The target is a bacterial GrpB family protein.

Target sequence: MPITVVAYDPDWPSRFGRERAVLEEALAPWLIGGVHHVGSTAVPGLAAKPIIDIVAGVRDLAGAAPAIGVLAEHGYVHAPHRPRAYWFYRTATRSAEHTHHLHLTEPGSDLWRERLAFRDALRGDPALRQEYQALKLSLAESHDVVDGYTADKRDFVARVLASAGVTLAPRPATAVINTLDPGDPR

Starting binder sequence: MDLSFLKYYKDKEVKEYLEAFKKRKKELYEEYIEAGGPNAKEKYEKKVEILEEHFYAFLMSIDWLHV

The predicted pose of the binder on its target:
């Protein structure tokens, strides 16, 4: 069942804080640069899907491969799809709805810089925040909206990042889709 | 998983990912349904469900979609 955009929930920072403490302990052998709240739930006042999005820094991505098993003990499912990050989702007990998304990446990577810079830009600019909220709501609602309202969120993100001096990295080649191995359910 | 919201994206790269994803689903259909065997339909359906979750996760990661 798809998760809908909801009004900002002031409990989101507290939910992140509790999860940060869990992740700091679980990832301690590999962690560098901290565990950071990113995405729309990290921006006060911004309507969002209620998913706590997290970026955690690891010293060496390949060396952090054992963290995948440790995170599984905490309910995180690895979805292999990126060459320079590990991505995970976590669900609530007795629900298929995602509650948390986690990227492990090396500090200074494109993902690291992009996610932190985007969050900081929206935190610091109420007009930009409002523009992003309007874009997200138009994308979530109806296909009868004029073509201008169906603009790719990526163009907005790229503009925001550019104004912060960060160039949004190119998307992966489509061949990466071949790495979406369905495997066995976890 | 309901991926119908993707029909509103106009981005060429997203459309190319969707076509590659459809190809992956067709390959699974051929592997499990056309080849036959016990539980072929159930195996196909489980594999497609996982593949759809991974594809959604991929889109969330590259397109900032969960926001």

Every structure and outcome here comes from computation, with no affinity measured.

Q: Is it worth giving the binder valine in place of Tyr9 and tyrosine in place of Leu59? The starting design cannot be placed reliably on the target, so neither has known contacts.

A: Probably, yes: a large gain in binding is predicted. Val9 rests on the target's Val146, while Tyr59 grazes its Pro2, Val145 and Val146. Covering this nonpolar patch may settle the binder, though neither change is tested alone. This variant becomes the parent.

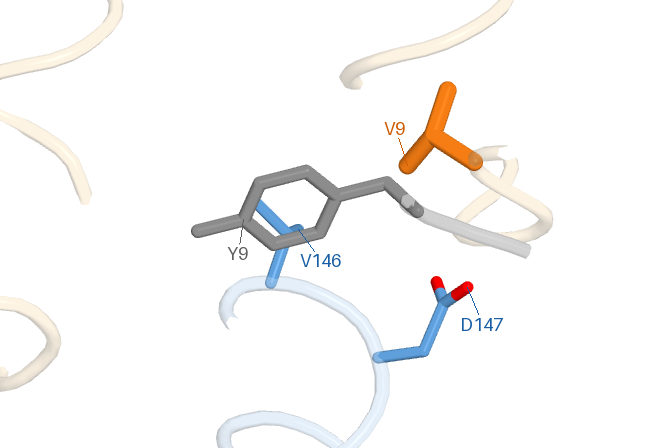
Valine (orange) in place of Tyr9 (gray, overlaid on the new pose), near target Val146 and Asp147 (blue). In every panel, a dashed line is a polar contact in that particular model; only those that persist from model to model count as bonds in the text.

Q: What is the verdict on proline in place of Lys12, glutamine in place of Ile62 and alanine in place of Leu65? Lys12 has no lasting contact, Ile62 brushes target Arg82 and Arg171, and Leu65 lies against target Val146 and Tyr149, its backbone hydrogen-bonded to Lys153.

A: Tighter, by prediction. Pro12 meets target Tyr149, and Gln62 hydrogen-bonds to Arg171, a natural partner for an amide. Ala65 keeps the backbone bond and nestles against target Gly148, Tyr149 and Thr150, perhaps because it is small. Binder Tyr8 also gains a backbone bond to target Val146. All three changes carry forward.

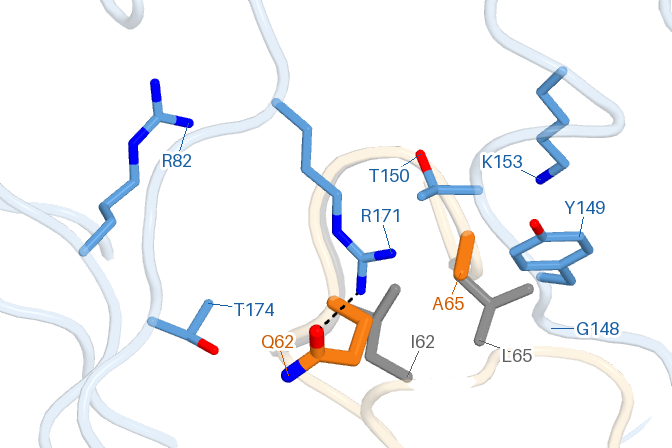
Alanine in place of Leu65 and glutamine in place of Ile62, with target Tyr149, Lys153 and Arg171.

Q: What do aspartate in place of Tyr8, arginine in place of Lys47 and methionine in place of Phe55 do to the interaction? Besides its backbone bond, Tyr8 touches target Asp144 and Val145. Lys47 touches target Pro182, and Phe55 nothing consistently.

A: They are predicted to tighten it. Asp8 keeps the backbone bond, and Met55 stays uninvolved. Arg47 spans target Pro182 and Pro185 and hydrogen-bonds to the Gly183 backbone, so its longer reach may contribute. This is the new parent.

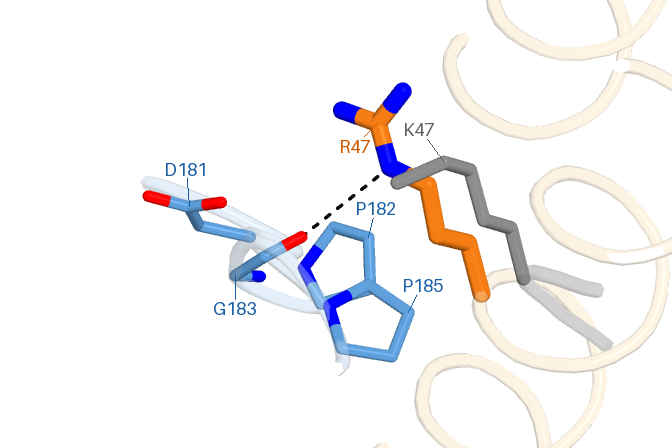
Arginine in place of Lys47, beside target Pro182, Gly183 and Pro185.

Q: Are glutamine in place of Glu53 and glutamate in place of Ala65 worth having? Glu53 skims target Tyr89, while Ala65 sits against target residues 148 to 150.

A: Probably not; predicted binding falls sharply. Gln53 still skims Tyr89, but Glu65 loses Tyr149 and Thr150, and binder Asp8 loses its backbone bond. A long, charged side chain may fit poorly here. The parent stays.

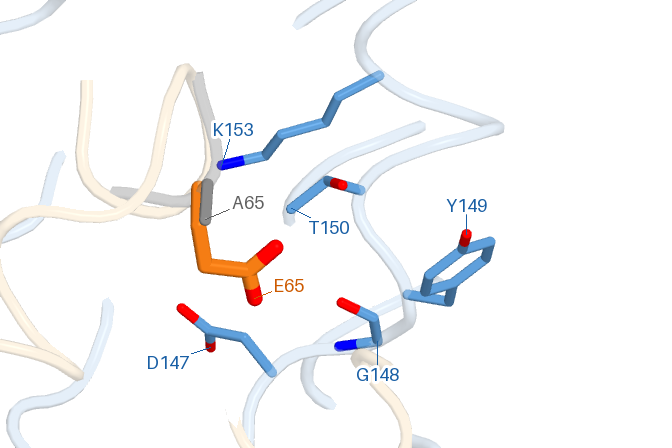
Glutamate in place of Ala65, near target Gly148, Tyr149 and Thr150.

Q: Tighter, looser or the same with alanine in place of Lys43, tryptophan in place of Arg47 and arginine in place of Phe58? Lys43 grazes target Asp184 and Pro185, Arg47 holds that same tail, and Phe58 rests on target Thr174.

A: Much looser, as modelled. Ala43 makes no lasting contact, and Trp47 covers the tail without the Gly183 hydrogen bond. Arg58 hydrogen-bonds to Thr174 but approaches target Arg171, which likely repels it.

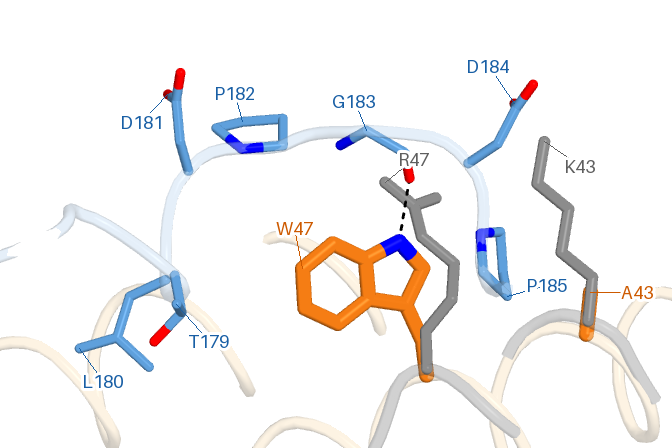
Tryptophan in place of Arg47 and alanine in place of Lys43, along target Asp181 to Pro185.

Q: How does the interaction respond to asparagine in place of Asp11, leucine in place of Tyr59 and glutamate in place of Met60? Asp11 forms a salt bridge with target Arg171. Tyr59 touches target Val146 and hydrogen-bonds to the Asp147 backbone, while Met60 lies against target Ile3, His98 and His101.

A: It is predicted to loosen greatly, leaving no reliable pose. Any of the three could be responsible: asparagine lacks the charge, leucine lacks the hydroxyl, and glutamate puts a charge where a nonpolar chain sat.

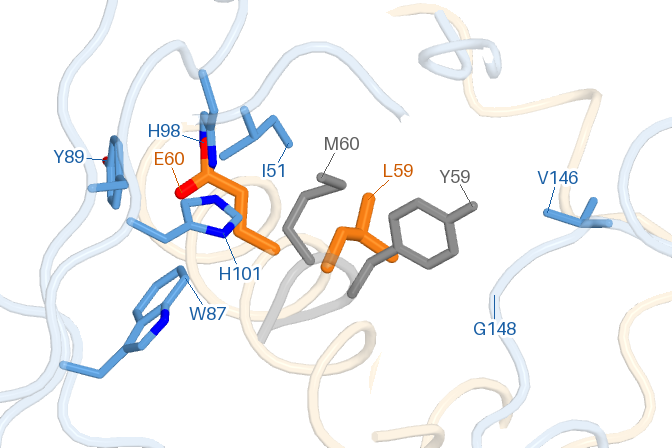
Glutamate in place of Met60 and leucine in place of Tyr59, overlaid on the parent's pose near target His98, His101 and Val146.

Q: Would histidine in place of Phe5, tryptophan in place of Arg47 and leucine in place of Asp63 pay off? Phe5 covers target Met1, Pro2 and Val146, and Arg47 holds the tail. Asp63 hydrogen-bonds to target Thr150 and pairs with Arg154.

A: Probably not; predicted binding drops steeply, and no dependable pose emerges. Leucine cannot replace Asp63's polar bonds, and histidine is less suited to a greasy patch, though the causes cannot be separated.

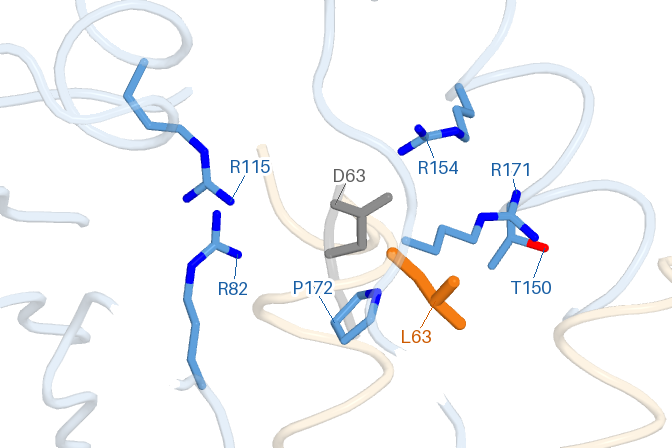
Leucine in place of Asp63, near target Arg115, Thr150 and Arg154.

Q: What is the verdict on alanine in place of Pro12 and valine in place of Ser61? Pro12 leans on target Tyr149, and Ser61 on target His81 and Trp87.

A: Far looser, by prediction. Val61 keeps serine's partners, but Ala12 leaves Tyr149, and binder Asp8 loses its backbone bond. Proline's rigid ring may help hold this stretch in position.

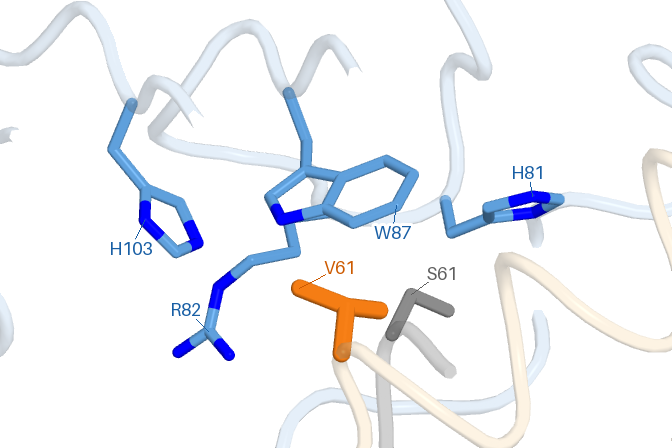
Valine in place of Ser61, beside target His81 and Trp87.

Q: What happens with lysine in place of Pro12, lysine in place of Arg47 and leucine in place of Ala65? Pro12 and Ala65 share target Tyr149, and Arg47 bonds to target Gly183.

A: The modelled interaction weakens greatly. Lys47 finds a salt bridge with target Asp184, but Lys12 has no stable partner and Leu65 only brushes the target. Losing the fit around Tyr149 plausibly outweighs the new charge pair.

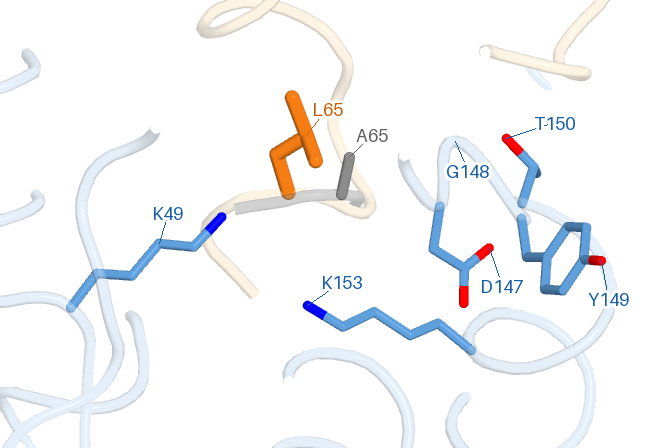
Leucine in place of Ala65, near target Lys49, Asp147 and Lys153.

Q: Is anything gained from phenylalanine in place of His54 and leucine in place of Ala65? His54 grazes target Leu180 and Asp181, while Ala65 fits against target residues 148 to 150.

A: Probably not; a large loss of binding is predicted. Phe54 settles on Leu180, but Leu65 loses Gly148 and Thr150, and binder Lys10 loses its salt bridge to target Asp152. Leucine's bulk may displace neighbouring contacts.

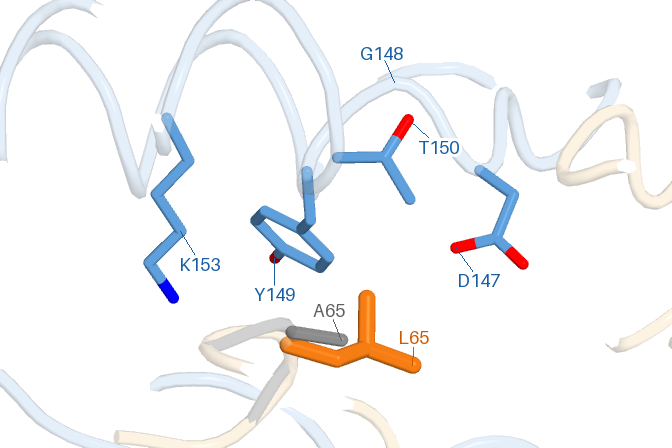
Leucine in place of Ala65, with target Asp147 to Thr150 and Lys153.

Q: Tighter, looser or the same with isoleucine in place of Asp8, phenylalanine in place of Tyr56 and leucine in place of Ala65? Asp8 bonds to the target's Val146 backbone, Tyr56 touches target His98, and Ala65 adjoins target Gly148.

A: Much looser, as computed. Phe56 keeps His98, but Ile8 touches Val146 without the backbone bond, and Leu65 again misses Gly148 and Thr150. Nonpolar contact apparently cannot compensate.

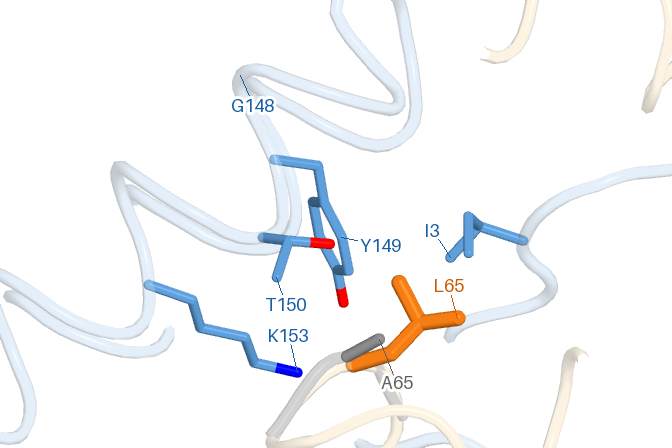
Leucine in place of Ala65, near target Ile3, Gly148 and Tyr149.

Q: What do serine in place of Pro12, aspartate in place of Glu13 and arginine in place of Tyr17 do? Pro12 touches target Tyr149, Glu13 touches target Arg171 and hydrogen-bonds to Thr174, and Tyr17 rests on target Leu180.

A: They are predicted to loosen the interaction. Asp13 gains a salt bridge to Arg171 but loses Thr174, and Arg17 adds a hydrogen bond to target Thr179. Ser12 leaves Tyr149, again suggesting that proline matters.

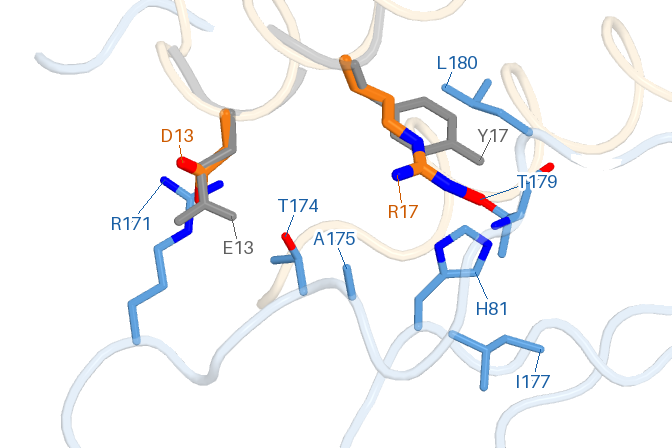
Arginine in place of Tyr17 and aspartate in place of Glu13, near target Arg171, Thr174, Thr179 and Leu180.

Q: Are asparagine in place of Asp8, tyrosine in place of Glu13 and leucine in place of Ala65 worthwhile? The old residues contact target Val146, Thr174 and Tyr149, respectively.

A: Probably not; binding is predicted to fall. Leu65 keeps Tyr149 and Thr150 this time, but Asn8 lacks the Val146 backbone bond and Tyr13 lacks the Thr174 bond. Those missing hydrogen bonds may explain the decline.

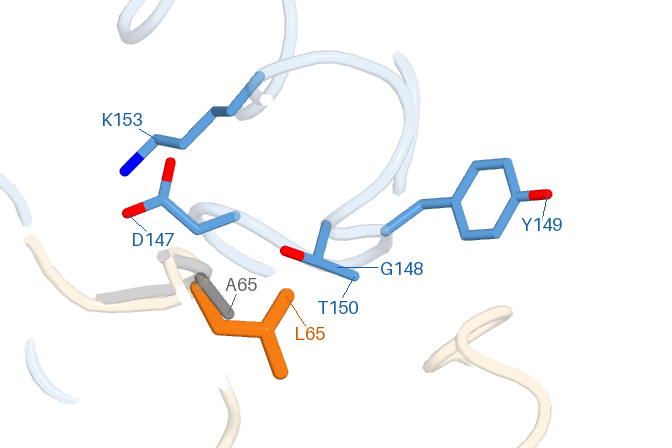
Leucine in place of Ala65, beside target Asp147, Tyr149 and Thr150.

Q: What is the verdict on glycine in place of Asn39, aspartate in place of Ile50 and arginine in place of His54? Asn39 has no regular partner, Ile50 touches target Pro182, and His54 skims target Leu180 and Asp181.

A: About the same, by prediction. Gly39 and Asp50 make no lasting contact, while Arg54 reaches Leu180 and Pro182, and binder Arg24 pairs with target Asp181. Gains and losses may cancel. The parent stays.

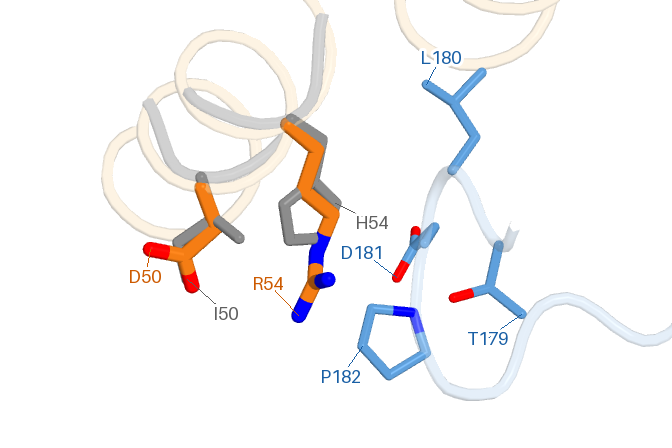
Arginine in place of His54 and aspartate in place of Ile50, along target Thr179 to Pro182.

Q: How does the interaction fare with proline in place of Asp8 and leucine in place of Ala65? Both old residues make backbone hydrogen bonds, to target Val146 and Lys153 respectively.

A: It is predicted to loosen drastically, with no trustworthy pose. Proline has no backbone NH and restricts the chain, which could disrupt the Val146 pairing, while leucine may add crowding.

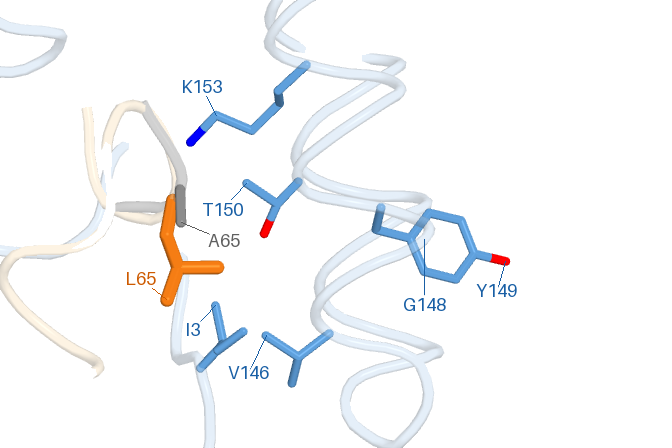
Leucine in place of Ala65, near target Val146, Tyr149 and Lys153.

The best design is the third variant, predicted to bind far better than the start, in a confidently modelled pose. It carries Asp8, Val9, Pro12, Arg47, Met55, Tyr59, Gln62 and Ala65.

Final binder sequence: MDLSFLKDVKDPEVKEYLEAFKKRKKELYEEYIEAGGPNAKEKYEKRVEILEEHMYAFYMSQDWAHV

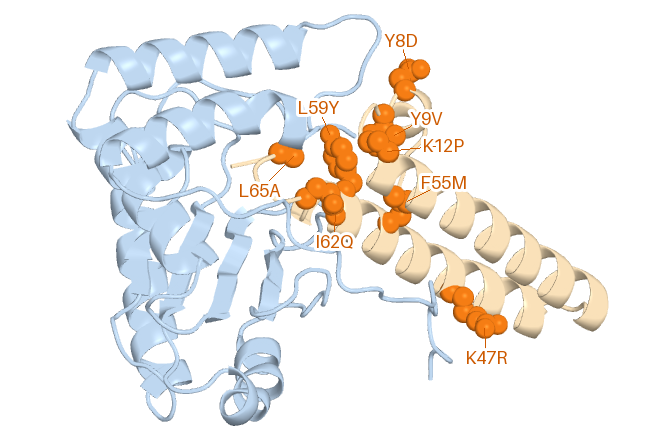
The final complex, with the target pale blue, the binder pale orange and the changed side chains as orange spheres.

The predictions favor a close fit along the target's Val145 to Arg154. On the binder, that means aromatic Phe5 and Tyr59 against Val146, a backbone bond from position 8, and rigid Pro12 and small Ala65 against Tyr149. Binder Asp11, Gln62 and Asp63 supply acidic or polar partners for target Arg171 and Arg154, and Lys10 pairs with target Asp152.

Elsewhere, binder Met60 gives nonpolar contact with target Ile3, His98 and His101, and Arg47 holds the proline-rich tail. Binder Trp64, never varied, lies against target Phe118, Val157 and Leu168.

The predictions disfavor larger residues at binder position 65, replacing Pro12, positive charge near target Arg171, and changes that cost the Val146 backbone bond. Since changes always came in groups, each preference is an inference.